# Fitting a nanobody to a charged helical surface

A helical protein rich in lysine and glutamate poses a chemical problem: its surface is already well served by water, and a binder must repay the cost of displacing that water. The target here was such a protein, a coiled coil domain-containing protein from Desulfobacteraceae (possibly just one domain of it), and the binder was a 119-residue nanobody.

Target: MSTKDKLIKNLESQITAWEKEAEAKQAEAEKKQARAENEKAGAALKEEFTEKIRSLQSDIEAAKEKLKEIKSAGEDRMADLKRQVSDWLG

Starting nanobody: QVQLQESGGGLVQAGGSLRLSCAASGSTSGLQQMGWYRQAPGKLRELVAAITIFGVTNYADSVKGRFTISRDNAKNTVYLQMNSLKAEDTAVYYCNAIRRRSGNEYDYWGQGTQVTVSS

Predicted starting complex, target first:
Amino acid sequence: MSTKDKLIKNLESQITAWEKEAEAKQAEAEKKQARAENEKAGAALKEEFTEKIRSLQSDIEAAKEKLKEIKSAGEDRMADLKRQVSDWLG
Amino acid sequence: QVQLQESGGGLVQAGGSLRLSCAASGSTSGLQQMGWYRQAPGKLRELVAAITIFGVTNYADSVKGRFTISRDNAKNTVYLQMNSLKAEDTAVYYCNAIRRRSGNEYDYWGQGTQVTVSS
Repeated sequence: MSTKDKLIKNLESQITAWEKEAEAKQAEAEKKQARAENEKAGAALKEEFTEKIRSLQSDIEAAKEKLKEIKSAGEDRMADLKRQVSDWLG
Repeated sequence: QVQLQESGGGLVQAGGSLRLSCAASGSTSGLQQMGWYRQAPGKLRELVAAITIFGVTNYADSVKGRFTISRDNAKNTVYLQMNSLKAEDTAVYYCNAIRRRSGNEYDYWGQGTQVTVSS
């Protein structure tokens, strides 16, 4: 498996994991809002979860853009791209 | 630990401009997002702008077209250029950074900088 193929697979796996996390947060938000004591409490919970989901979706979007860059790049760029992704993901 | 240091707040007339800066220090690898939230007295904290390490941005509708977020990854610093300021922009502005690791989300916050827009 080439360096490019390994990087693509690793980043795709991260994207999938974050997409599942976003779905789980959405489901949890809907459950908590349905159980809220009143509309004011439900609205506050919705706002908090909306922000967390938006934040995560921005990271997913950024990862997908980087994935497109990696797929179109020549092998001479793979060391740099791997370094960028490693710095980002920690 | 990550420490966030805001600067650039102050008093400005309506229609004026300010530029906020926030430098991150400490263990700064893996900060996927940095951004700005604000909170006026008696109100909930709200997102103003956020930017990912690769440049994807989000803005609150109330600031679109007036505020611009940018990020210098080499300096681990985020900036907020605030133009055409209005009285309703008066708030404490907090720098925020997010690290996502092993399915966990870690939020880091600055102590805030006051922005006051006078009529």

All structures were computed, and every gain or loss in binding was predicted rather than measured. Residues are numbered sequentially along each chain, not by an antibody scheme. Each step altered the parent sequence, the best design up to that point. The first parent had no reliable placement on the target.

## Step 1: R101W

With R101W applied, predicted binding was reduced. A large aromatic ring replaced a positive charge in the binder's CDR3, but neither version docked convincingly, so no contact explained the loss.

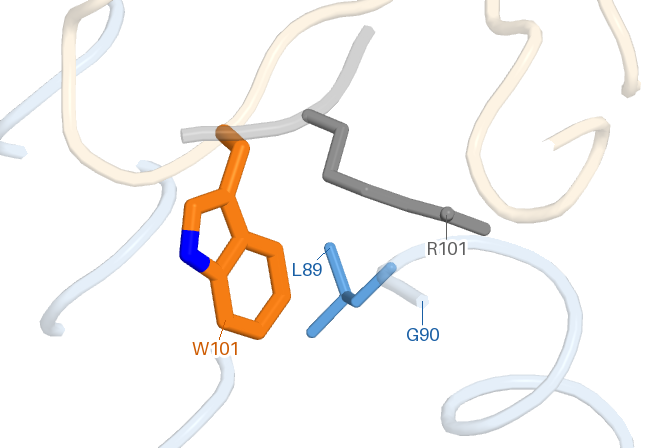
R101W near target Leu89 and Gly90, with the old side chain gray, the new one orange and target residues blue. Here and below, any dashes link polar atoms that lie close in one sampled model; the text follows the consensus of the predictions, so the two can differ.

## Step 2: S29W

For S29W, the model expected binding to fall. Exchanging a small CDR1 hydroxyl for an indole left the complex unresolved, and the change was dropped.

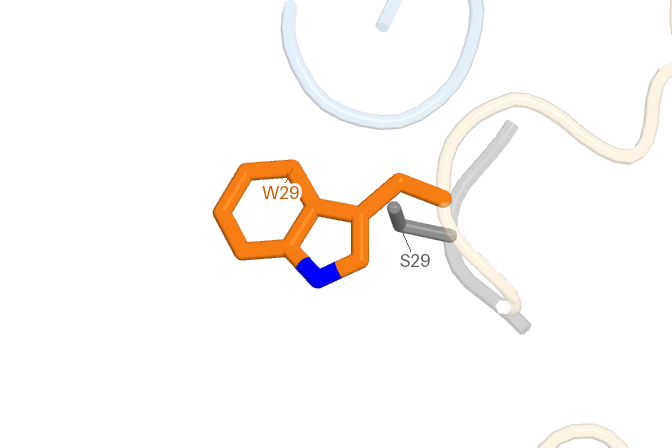
S29W, with no target residue close enough to be drawn.

## Step 3: S29Q

Following S29Q, the complex showed essentially unchanged computed binding. The binder's Gln29 grazed target Asp87, apparently too lightly to matter, and serine stayed.

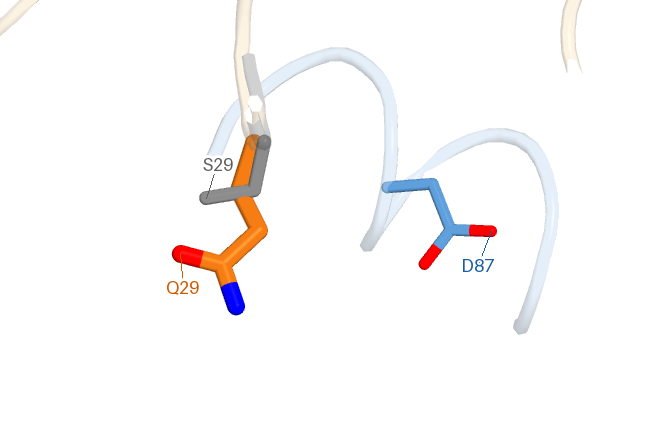
S29Q beside target Asp87.

## Step 4: F54L

F54L was a predicted regression from the parent sequence. It kept this CDR2 position hydrophobic while removing its ring. With neither design reliably placed, the cause remained open.

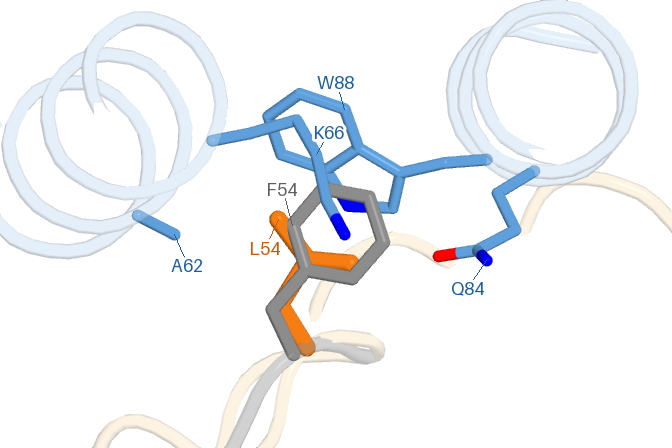
F54L with target Ala62, Lys66, Gln84 and Trp88.

## Step 5: F54M

Where F54M was made, modelled affinity slipped. Flexible methionine, like leucine, yielded no trustworthy pose, and the binder kept Phe54.

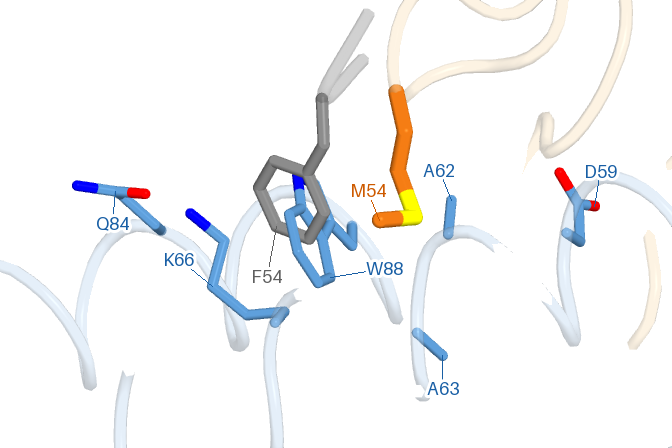
F54M among target residues including Ala62, Lys66 and Trp88.

## Step 6: R100G

With R100G applied, binding was predicted to weaken. Glycine removed a charged side chain from CDR3 and would loosen its backbone, but without a dependable pose neither effect could be blamed.

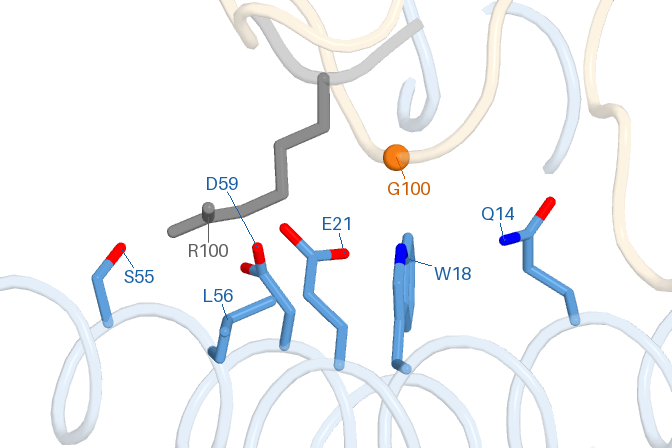
R100G with target residues including Trp18, Ser55 and Asp59.

## Step 7: I98F

For I98F, the model expected binding to decline. A ring replaced a branched side chain at the base of CDR3. The placement stayed uncertain and offered no explanation, so the starting sequence remained the parent.

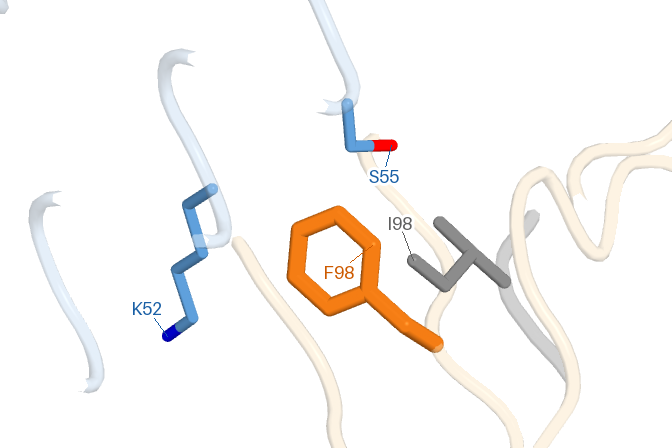
I98F near target Lys52 and Ser55.

## Step 8: V56L

Following V56L, the complex showed improved predicted binding. The binder now adopted a credible pose, with its CDR2 Leu56 resting against target Glu61. Leucine reaches one carbon farther than valine, which may have let it cover the nonpolar stem of that glutamate. V56L entered the parent sequence.

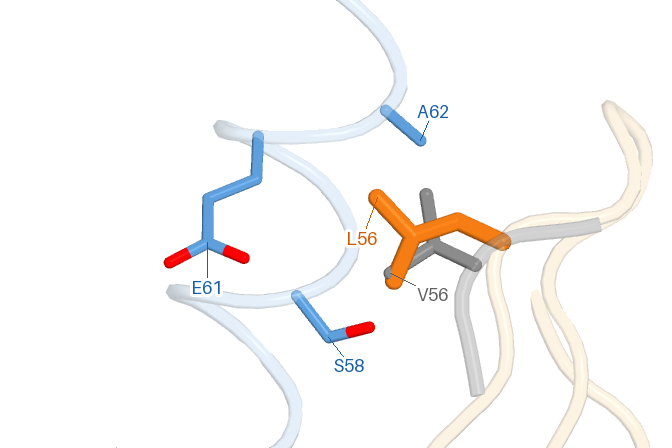
V56L with target Ser58, Glu61 and Ala62.

## Step 9: E105I

E105I marked a step back from the parent sequence in computed binding. The binder's CDR3 Glu105 had formed salt bridges with target Lys25 and Lys52, despite lying near the like charge of target Glu21. With isoleucine, the pose was no longer reliable. The two attractions presumably outweighed the repulsion, and glutamate was retained.

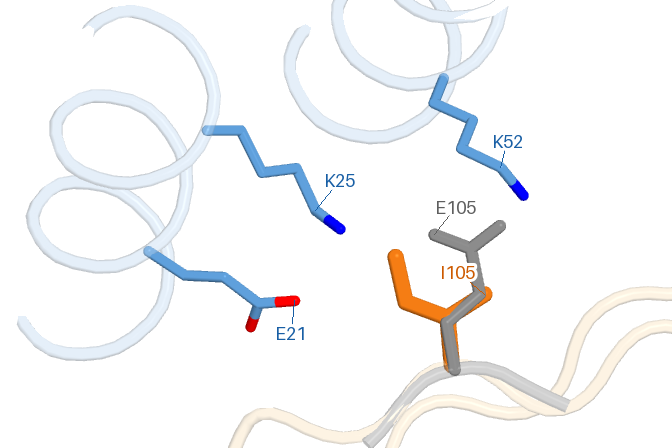
E105I laid onto the parent's pose, with target Glu21, Lys25 and Lys52.

## Step 10: G30A

Where G30A was made, predicted affinity was roughly preserved. The binder's Gly30, in CDR1, had brushed target Asp87, Trp88 and Gly90, and alanine added only a faint touch on target Leu89. This edge of the interface seemed to tolerate a methyl group without rewarding it, so the parent stood.

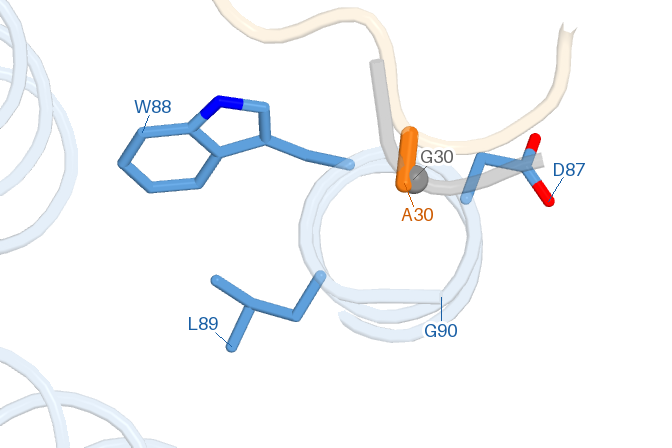
G30A beside target Asp87, Trp88, Leu89 and Gly90.

## Step 11: I53V

With I53V applied, modelled binding was about maintained. Both isoleucine and valine at this CDR2 position lay against target Trp88, suggesting that isoleucine's extra carbon contributed little. The change was not carried forward.

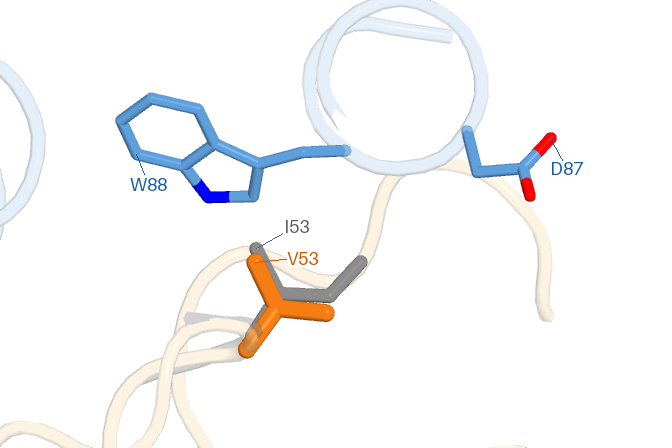
I53V with target Asp87 and Trp88.

## Step 12: Q32M

For Q32M, the model expected binding to hold. The binder's CDR1 Gln32 had pressed against target Trp18, Asp59 and Trp88 and hydrogen-bonded to the Trp88 backbone. Methionine kept the packing but lost the bond. Filling the space may have mattered more than polarity, or better nonpolar contact may have offset the loss. Glutamine stayed.

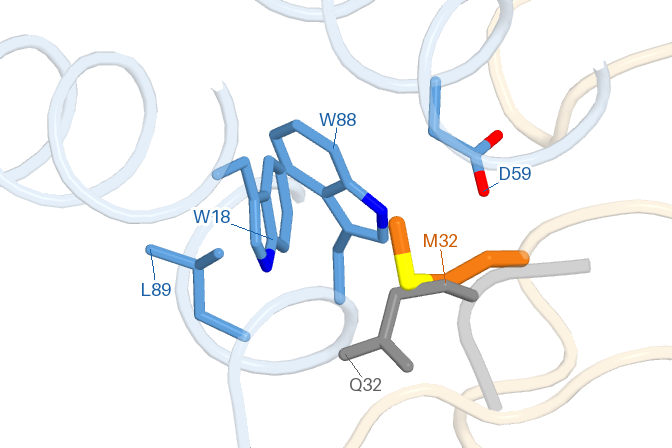
Q32M with target Trp18, Asp59, Trp88 and Leu89.

## Step 13: F54Y

Following F54Y, the complex showed impaired predicted binding. The binder's Phe54 had nestled against target Ala62, Lys66 and Trp88, whereas the tyrosine variant could not be placed with confidence. The added hydroxyl may have been crowded or buried without a partner. Since leucine and methionine had also fared worse, the position appeared to favor an unsubstituted ring, and Phe54 remained.

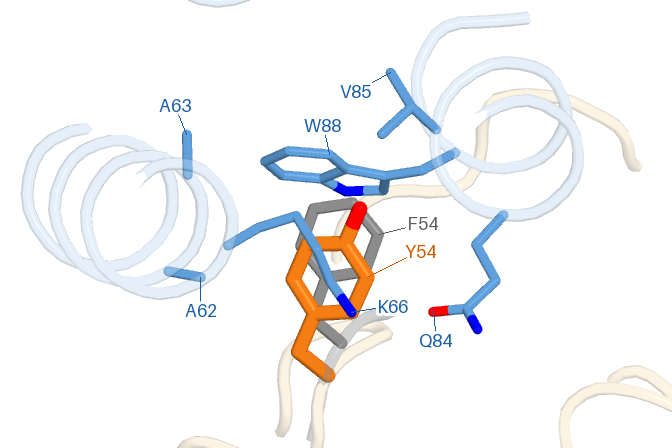
F54Y among target residues including Ala62, Lys66, Gln84 and Trp88.

## Step 14: Q33E

Q33E was a large predicted improvement on the parent sequence. The binder's CDR1 Gln33 had packed against target Ser55 and hydrogen-bonded to that residue's backbone and to target Asp59. Glutamate kept the packing, formed a salt bridge with target Arg54, and hydrogen-bonded to target Ser55 and Ser58, while its own backbone bonded to Asp59. Next door, the binder's Gln32 gained a hydrogen bond to target Trp88.

The two side chains are nearly the same shape, so charge was the likely cause: a carboxylate suits an arginine and two hydroxyl donors. That network apparently outweighed the new repulsion from nearby target Glu51. Q33E joined V56L in the parent.

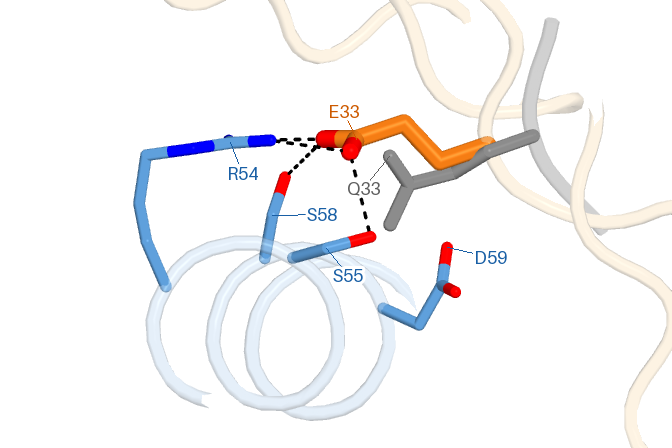
Q33E with target Arg54, Ser55, Ser58 and Asp59.

## Step 15: F54Q

Where F54Q was made, computed affinity fell sharply. In this parent, the binder's Phe54 leaned on target Lys66 and Trp88; with glutamine, the reliable pose disappeared. A flexible polar amide was probably a poor substitute for a flat nonpolar face between a lysine stem and an indole. Phenylalanine was kept again.

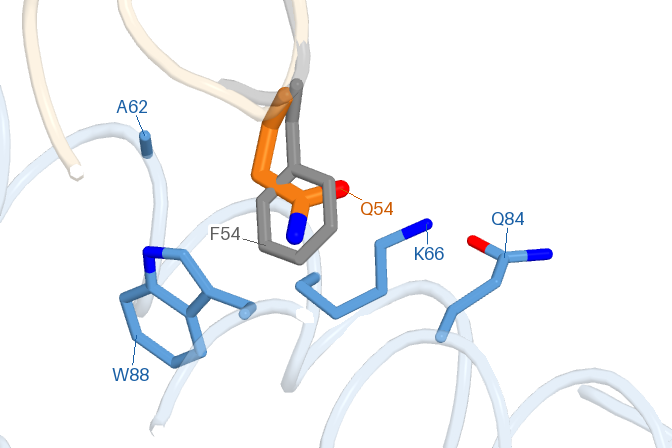
F54Q laid onto the parent's pose, with target Ala62, Lys66, Gln84 and Trp88.

## Step 16: I53Y

With I53Y applied, predicted binding was greatly enhanced. The binder's Tyr53 packed against target Trp88, as isoleucine had, and the neighboring Phe54 gained contact with target Gln84. Two packing contacts were lost, between binder Gln32 and target Trp88 and between binder framework Leu44 and target Glu47.

These shifts suggested a small resettling of the binder. An aromatic ring may cover the indole better than either isoleucine or valine, although the contacts alone did not explain the size of the gain. The change was kept.

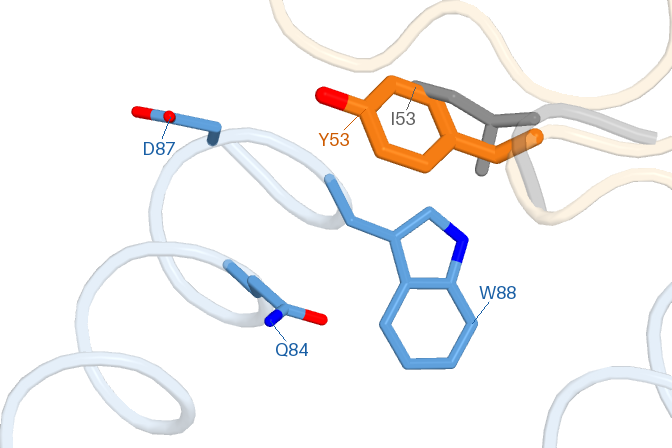
I53Y with target Gln84, Asp87 and Trp88.

## The resulting design

The best design combined Q33E+I53Y+V56L. It was predicted to bind far better than the starting nanobody, with a confidently modelled interface.

Final nanobody: QVQLQESGGGLVQAGGSLRLSCAASGSTSGLQEMGWYRQAPGKLRELVAAITYFGLTNYADSVKGRFTISRDNAKNTVYLQMNSLKAEDTAVYYCNAIRRRSGNEYDYWGQGTQVTVSS

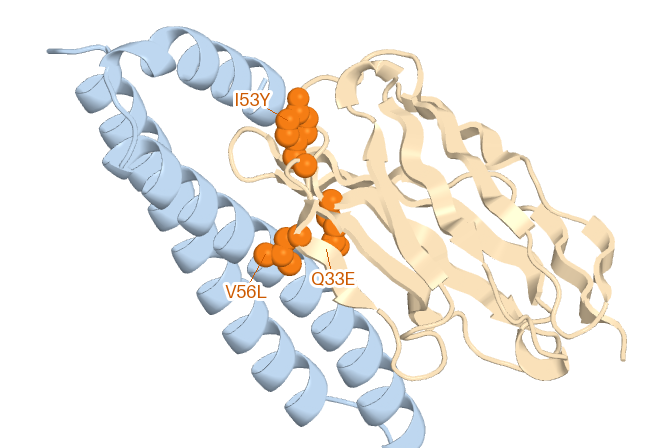
The whole final complex, with the target pale blue, the binder pale orange and the side chains that differ from the start as orange spheres.

## What this target wants from a binder

The predictions favored a nonpolar CDR2 surface. Binder Tyr53 and Phe54 both met target Trp88, with Phe54 also reaching Lys66 and Gln84, while binder Leu56 covered target Glu61 and Ala62. The two aromatic positions differed: tyrosine helped at 53, but at 54 phenylalanine outperformed tyrosine, leucine, methionine and glutamine.

Beside that patch, the predictions favored matched charges: binder Glu33 facing target Arg54, Ser55 and Ser58, and binder Glu105 facing target Lys25 and Lys52. In the final model, binder Arg100 paired with target Asp59, hydrogen-bonded to Ser55 and packed on Trp18 and the target's Leu56, which may explain the earlier cost of glycine there. Binder position 32, against target Trp18 and Trp88, accepted glutamine or methionine.

Further support came from positions never varied. Binder Asp107 paired with target Lys52, Tyr37 hydrogen-bonded to target Glu51, Leu47 lay against target Arg54, and Thr52 and Asn58 met target Ser58.

The predictions argued against replacing binder Phe54, stripping the charge from positions 100 or 105, or adding the bulky rings tried at 29, 98 and 101, though those rings were judged without a settled pose. Modest changes at binder positions 29 and 30 brought only glancing contacts and no predicted gain.